# Shaping a two-helix binder against MraZ

The target was MraZ, a bacterial transcriptional regulator, here from Candidatus Marinimicrobia.

Target sequence: MGRIPTNEQGLMDFISFTGEYNYSIDAKGRVNMPAPLRKALPDSSEATVVLTRGQMENIVVYSLDEWKKIQEGLNKLSTINPLHRNFIRSLTRYASICKFDSQGRIAIPPNLLEYAKIKKDVAIIGLNTEIEIWDPELLRFHEQIDFRLDQADFENLANELRRP

The starting design was a 66-residue minibinder with two helices.

Starting binder sequence: SETAEEKWQRLYELNEKLYEKRKKALLEFGEELKDSERGKRIYESAYRGLENSRYFFKAMAEAFKQ

A model of the two together, with the target as the first chain:
């Protein structure tokens, strides 16, 4: 059985999103959600997800269950602290509840497409409890940055091994 | 197993540890991109993302702290 386990007595729900998928948005701003990612959602979600701004000028997608956990954490922040209020606002103000249509597509709100600078091509990434939607070129640039970081760390280790 | 508090504190510390290295790589590698309007947009977007991530992980670590 390769299915995501459902909730049981004393067992927590297990959600695992994996993979990278490359699609295009249509003229109405809709994109196919890959079947493996749709099937990883809890049945109780009734084909519903939450989309909001990601920190990397991407779009982040949460299951309803994960979104509730985030909101519970946010409720612990002081609402009079300007930094906390700005953070809560940034996650919540642009959040949109979206349902898959009968063909497994979601309509991405135009303001999120503008934020992520997505015009046509998208990369959809499964990352454990989150799904990300990216402009593919921005994603590739971040991967190149991380590759250079790994090279620098490798060179530093090699230099340490050569020390007298 | 790791609690949510421990998870978000660990992620905050990891992001802080890597921030200076990522910023350096962004500045050095990204210079080639600035030759076009598209590359300049991608560079600027990545730079803002690097800055936003620090704020995000700090706030998440605070949100889950007991």
């Amino acid at each position: 059985m390769g299915r995501i386990p459902t909730n049981e007595q004393g067992l927590m729900d297990f959600i695992s999103f994996t993979g990278e998928y490359n699609y295009s948005i249509d003229a109405k701003g809709r994109v196919n959600m890959p079947a493996p990612l749709r099937k990883a959602l809890p049945d109780s979600s009734e084909a519903t997800v939450v989309l909001t701004r990601g920190q990397m000028e991407n779009i982040v997608v949460y299951s309803l269950d994960e979104w509730k956990k985030i909101q519970e954490g946010l409720n612990k922040l002081s609402t009079i602290n300007p930094l906390h209020r700005n953070f809560i606002r940034s996650l919540t103000r642009y959040a949109s509840i979206c349902k898959f249509d009968s063909q497994g597509r979601i309509a991405i709100p135009p303001n999120l497409l503008e934020y992520a600078k997505i015009k046509k091509d998208v990369a959809i990434i499964g990352l454990n409890t989150e799904i990300e939607i990216w402009d593919p070129e921005l994603l590739r640039f971040h991967e190149q940055i991380d590759f250079r970081l790994d090279q620098a760390d490798f060179e530093n280790l090699a230099n340490e091994l050569r020390r007298p | 197993s790791e609690t949510a508090e421990e998870k978000w504190q660990r992620l905050y510390e990891l992001n802080e540890k890597l921030y200076e290295k990522r910023k350096k790589a962004l500045l050095e590698f990204g210079e080639e991109l600035k030759d076009s309007e598209r590359g300049k947009r991608i560079y600027e977007s990545a730079y803002r993302g690097l800055e936003n991530s620090r704020y995000f992980f700090k706030a998440m670590a605070e949100a889950f702290k007991q």

The site was mostly helical. It included one hydrophobic patch around target F141, I145 and L149 and another around target L77 and F87, with target Q55 and E57 between them. Every structure and binding outcome described here was computed, not measured.

Each trial altered the working design, meaning the best one so far, and was compared with it. All replacements were in the binder.

## Trial 1: R48K

Binder R48, on helix 2, formed a salt bridge with target E57 and lay near the like charge of target K117. Replacing it with lysine had a negative predicted effect. K48 still touched E57, but the salt bridge was gone, as were contacts from binder F29 and A63. Arginine's longer reach and broad guanidinium group probably suited this carboxylate better. The working design kept R48.

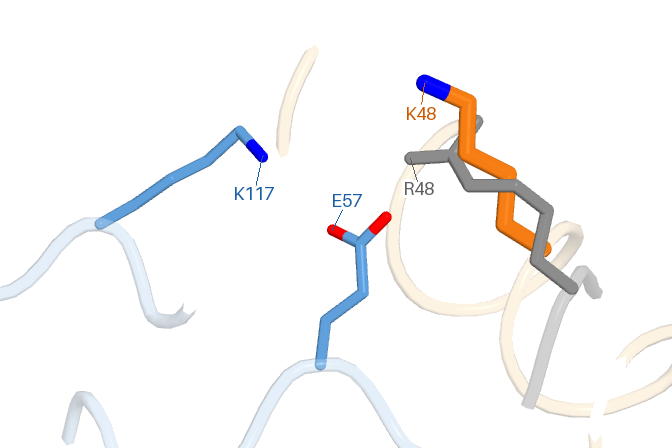
R48K beside target E57 and K117, with the old side chain in gray, the new one in orange and target residues in blue. Each close-up shows one of several predicted models, with close polar atoms joined by dashes; some don't hold up in repeat predictions, and the text doesn't count them.

## Trial 2: K21R

On helix 1, binder K21 rested against target L149 and paired with target D153. Arginine was predicted to be tolerated, without advantage, and was not adopted. R21 made the same contacts, suggesting that either long, positive side chain could serve here.

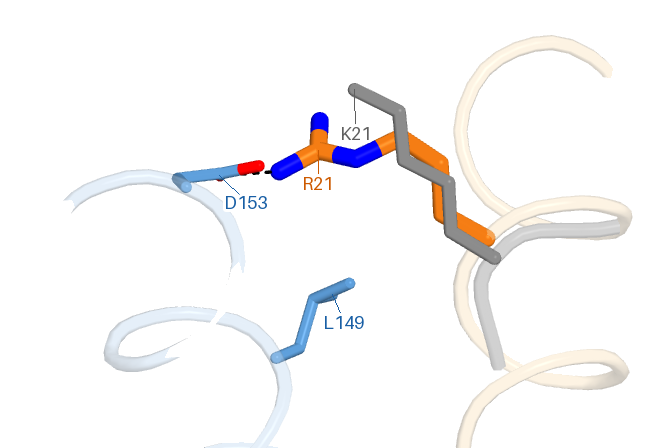
K21R with target L149 and D153.

## Trial 3: L26M/F57V/A63R

Binder L26 lay against target F141 and I145, binder F57 grazed target Q55, and binder A63 met target L77. The combination underperformed in silico and was dropped. M26 preserved the leucine's contacts, V57 had no steady partner, and R63 reached target K76, L77 and H84. A positive charge beside K76 may have been unfavorable, but no replacement was tested alone.

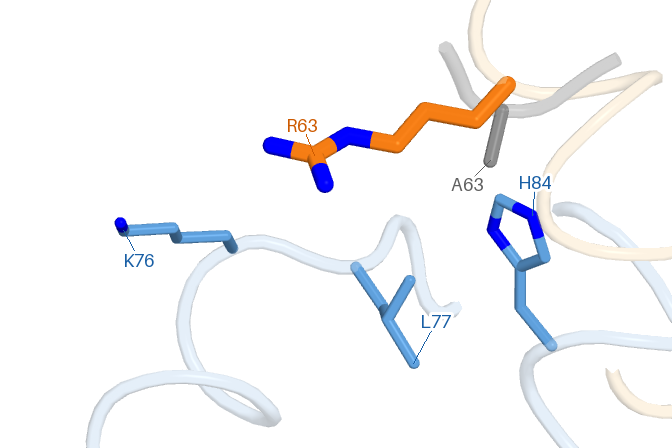
A63R near target K76, L77 and H84, with the old binder overlaid on the new pose.

## Trial 4: E62G

Binder E62, late in helix 2, hydrogen-bonded to target H84. Glycine was predicted to be damaging, so E62 stayed. G62 hardly reached the histidine. Losing the hydrogen bond was a plausible cause, and glycine's flexibility may also have loosened the helix.

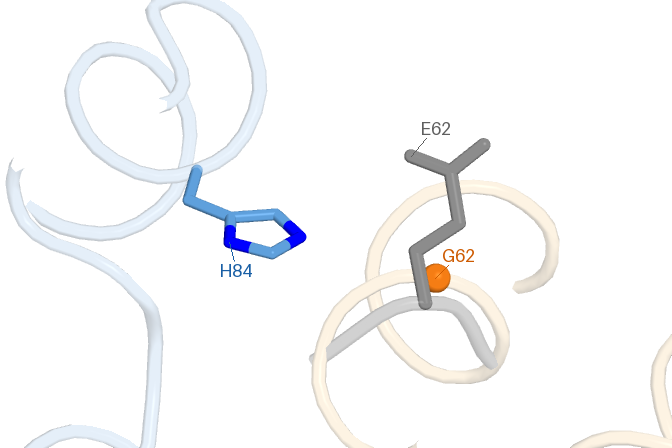
E62G near target H84, with the old binder superimposed on the new pose.

## Trial 5: R22K/L26F/R41W

Binder R22 formed a salt bridge with target D146, binder L26 touched target F141 and I145, and binder R41 had no stable partner. The predicted effect was neutral, and the working design stood. K22 kept the bridge and added target L149, F26 retained the leucine's partners, and W41 spread across target K117, D135 and L138. Extra contact did not by itself improve the prediction, though gains and costs could have canceled.

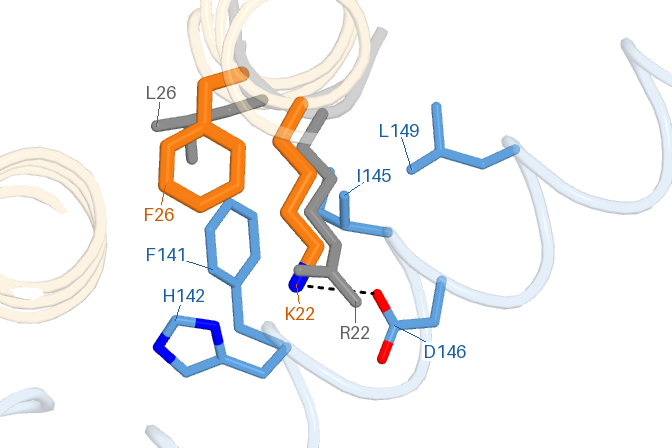
R22K and L26F among target F141, H142, I145, D146 and L149.

## Trial 6: Y43W

Binder Y43, on helix 2, only brushed target F141. Tryptophan performed about equally in silico and was not retained. W43 remained just as peripheral, so its larger ring apparently found no more surface to cover.

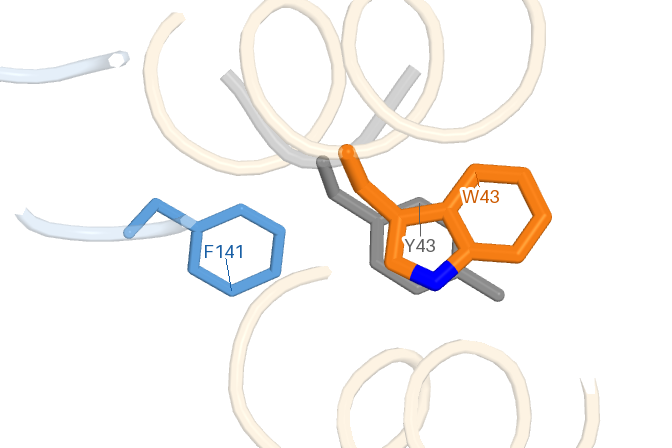
Y43W and target F141.

## Trial 7: K21L/R48E/E62R

Binder K21 touched target L149 and paired with target D153, binder R48 paired with target E57, and binder E62 hydrogen-bonded to target H84. The predicted effect was negative, and the set was discarded. L21 merely touched D153, E48 placed a negative charge against E57, and R62 lay against target L83. All of those polar interactions had vanished. That agreed with trials 1 and 4, although each replacement's share was unknown.

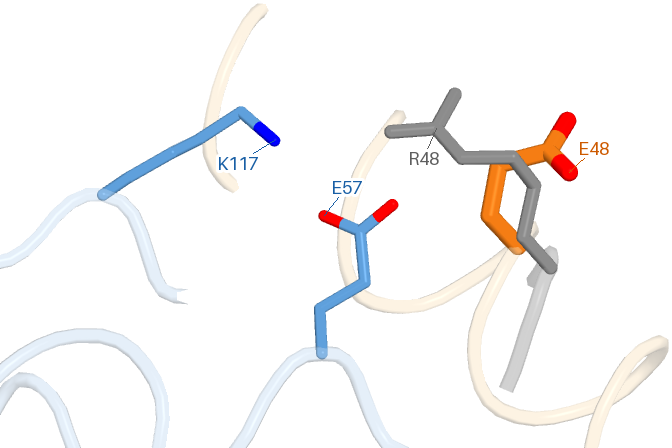
R48E with target E57 and K117.

## Trial 8: Y43F

This replacement removed the hydroxyl from binder Y43, at the fringe of target F141. It was predicted to be tolerated but no better, leaving the working design unchanged. F43 also made only glancing contact, while binder A63 gained target G73. As in trial 6, the choice of aromatic ring seemed to matter little here.

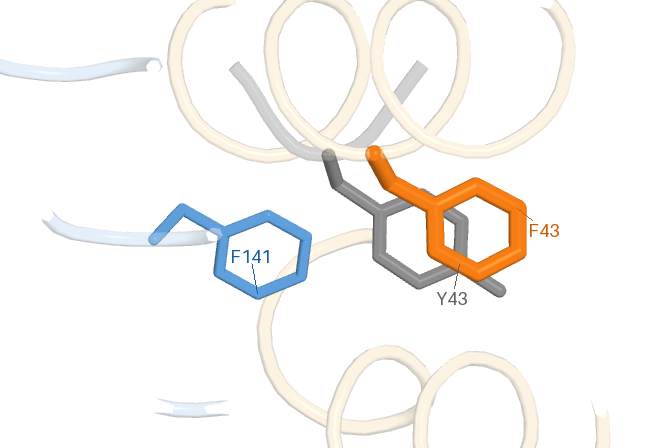
Y43F and target F141.

## Trial 9: S45Y/A46Q/A63N

Binder S45 hydrogen-bonded to target E57 and touched target L138, binder A46 sat against target F141, and binder A63 met target L77. The variant underperformed severely in silico and was rejected. The complex could not be modelled with confidence, so no new contacts could be read. Enlarging these small, target-facing residues may have stopped helix 2 from seating, but the cause was not isolated.

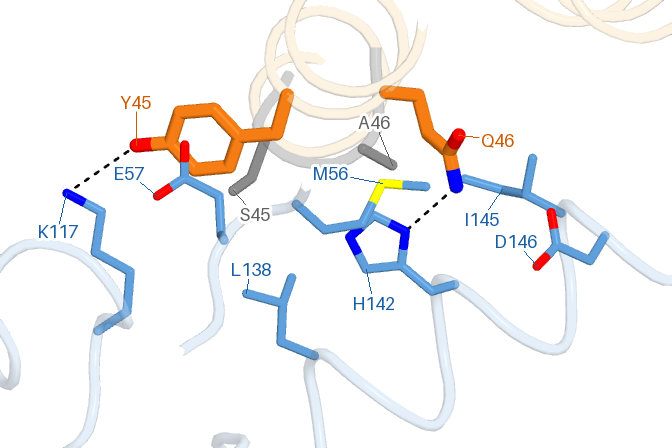
S45Y and A46Q, with nearby target residues including E57, L138 and I145.

## Trial 10: A59G

Binder A59, on helix 2, lay against target F87. Glycine was predicted to be advantageous and entered the working design. G59 scarcely touched F87, but binder F56 gained target L91, binder E62 gained target L77, and binder L14 gained target L157. Binder K21 and I42 lost their contacts with target L149 and L138, respectively. Removing the methyl group may have let the helix settle differently around F87, outweighing glycine's usual cost to a helix.

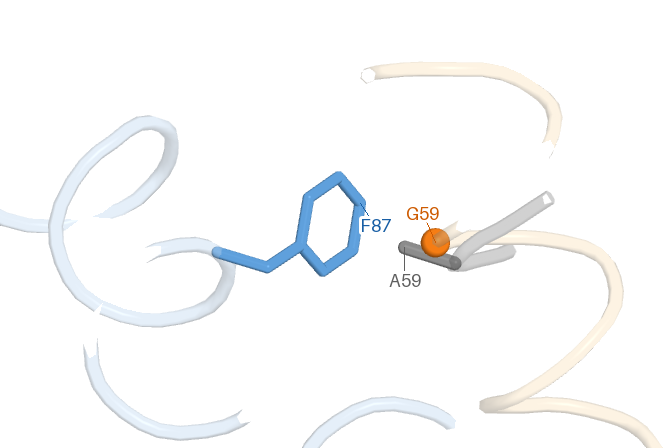
A59G beside target F87.

## Trial 11: E13Y/A25I

On helix 1, binder E13 touched target L161 and binder A25 touched target R148. The pair outperformed the working design in silico, and both were carried forward. Y13 still met L161, whereas I25 extended over target I145, R148 and L149. Isoleucine plausibly covered hydrophobic surface that alanine could not reach, although tyrosine may also have contributed.

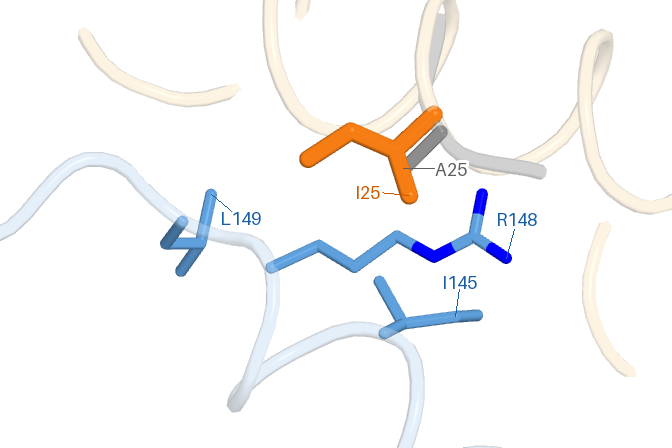
A25I with target I145, R148 and L149.

## Trial 12: I42L/F64Y

Binder I42 contacted target E137 and F141, and binder F64 lay over target G73. The prediction was essentially unchanged, so the pair was set aside. L42 added target L138, and Y64 hydrogen-bonded to the backbone of target K69. Meanwhile, binder Y13, K17 and L18 lost contacts near the target's C-terminus, perhaps offsetting those gains.

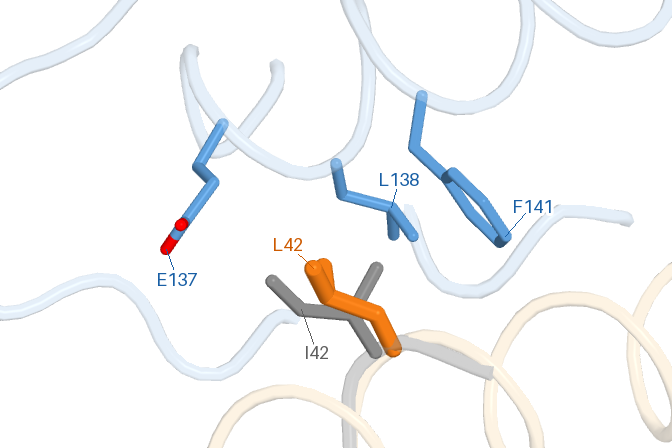
I42L with target E137, L138 and F141.

## Trial 13: L14M/E62P/A63M

Binder L14 touched target L157, binder E62 touched target L77 and H84, and binder A63 nestled against target G73, L74 and L77. The combination was predicted to be highly damaging and was not kept. M14 added target N156 and E160, P62 retained its neighbors, and M63 held only L77. Proline lacks the backbone NH needed for helical hydrogen bonding, and methionine may have been too large for the alanine's niche. Either could have driven the decline.

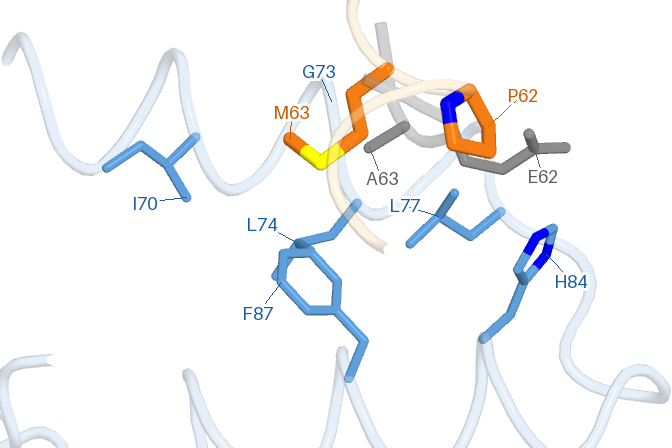
E62P and A63M near target residues including G73, L74, L77 and H84.

## Trial 14: F29Y

Binder F29, on helix 1, covered target F141, Q144, I145 and R148. Tyrosine made no clear difference in silico, and phenylalanine remained. Y29 gained a hydrogen bond to Q144 but lost I145, apparently an even exchange of polar for hydrophobic contact.

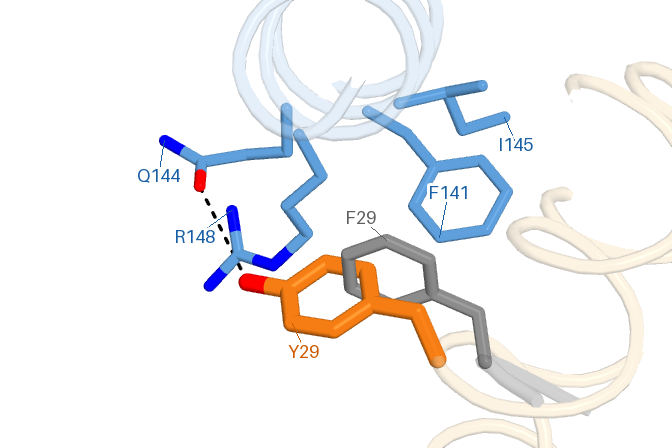
F29Y among target F141, Q144, I145 and R148.

## Trial 15: L26Y

Binder L26 rested on target F141 and I145. With tyrosine, the variant underperformed in silico, so leucine stayed. Y26 kept both partners and added a hydrogen bond to target H142, so the contacts did not explain the result. Phenylalanine had been tolerated within trial 5, hinting that the cost lay in burying a hydroxyl, though the other residues differed.

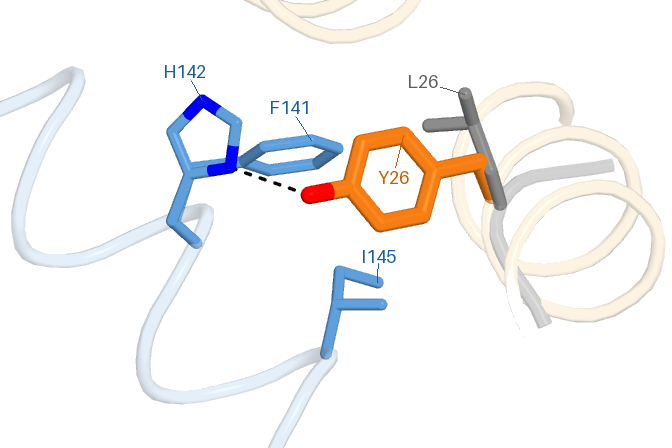
L26Y with target F141, H142 and I145.

## Trial 16: R41E/I42L/Y55F

Binder R41 lacked a steady partner, and binder I42 touched target E137 and F141. Binder Y55 lay against target F87 and hydrogen-bonded to its backbone. The predicted effect was positive, and all three replacements joined the working design.

E41 still had no steady contact, L42 added target L138, and F55 lost the hydrogen bond while touching target N86 and F87. Binder R38 gained a salt bridge with target D135, whereas binder Y13, L14 and K17 lost contacts. I42L had brought no net gain in trial 12, so the benefit may have come from phenylalanine's hydrophobic fit, the charge reversal, or the combination.

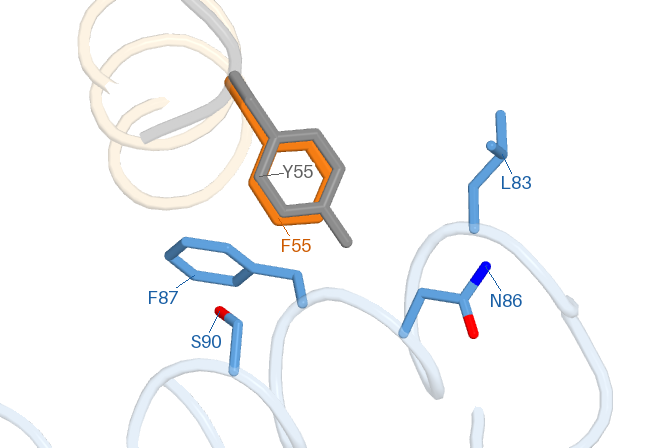
Y55F near target L83, N86, F87 and S90.

## The resulting design

The best design carried E13Y/A25I/R41E/I42L/Y55F/A59G. It far outperformed the start in silico, and its interface was predicted with confidence.

Final binder sequence: SETAEEKWQRLYYLNEKLYEKRKKILLEFGEELKDSERGKELYESAYRGLENSRFFFKGMAEAFKQ

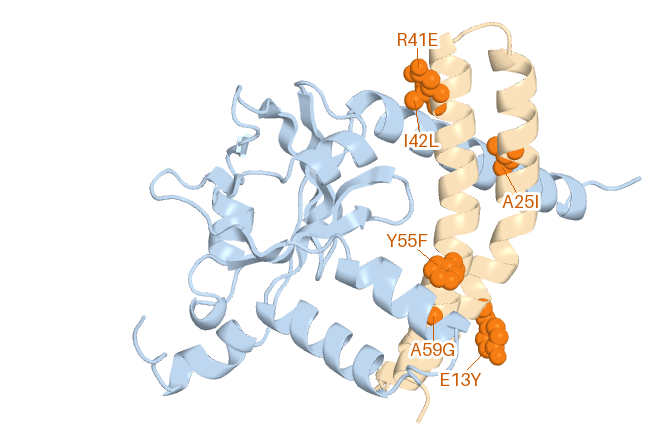
The final complex, with the target in pale blue, the binder in pale orange and side chains that differ from the start as orange spheres.

## What MraZ wants from a binder

The predictions favored hydrophobic coverage of both patches. Binder I25, L26, F29, L33 and L42 covered the surface around target F141 and I145, while binder F55, F56 and M60 gathered around target F87. Small residues appeared to suit the close approaches: glycine at binder position 59 and, on evidence from combined replacements only, serine at 45 and alanine at 46 and 63.

Among charged residues, the models favored arginine at binder position 48 for target E57 and accepted lysine or arginine at 21 for target D153. Further modelled salt bridges linked binder R38 to target D135 and E137, and binder E28 and E32 to target R148.

The predictions argued against lysine at binder position 48, tyrosine at 26 and glycine at 62. Less directly, they disfavored proline within helix 2 and bulky side chains where that helix approached the target most closely.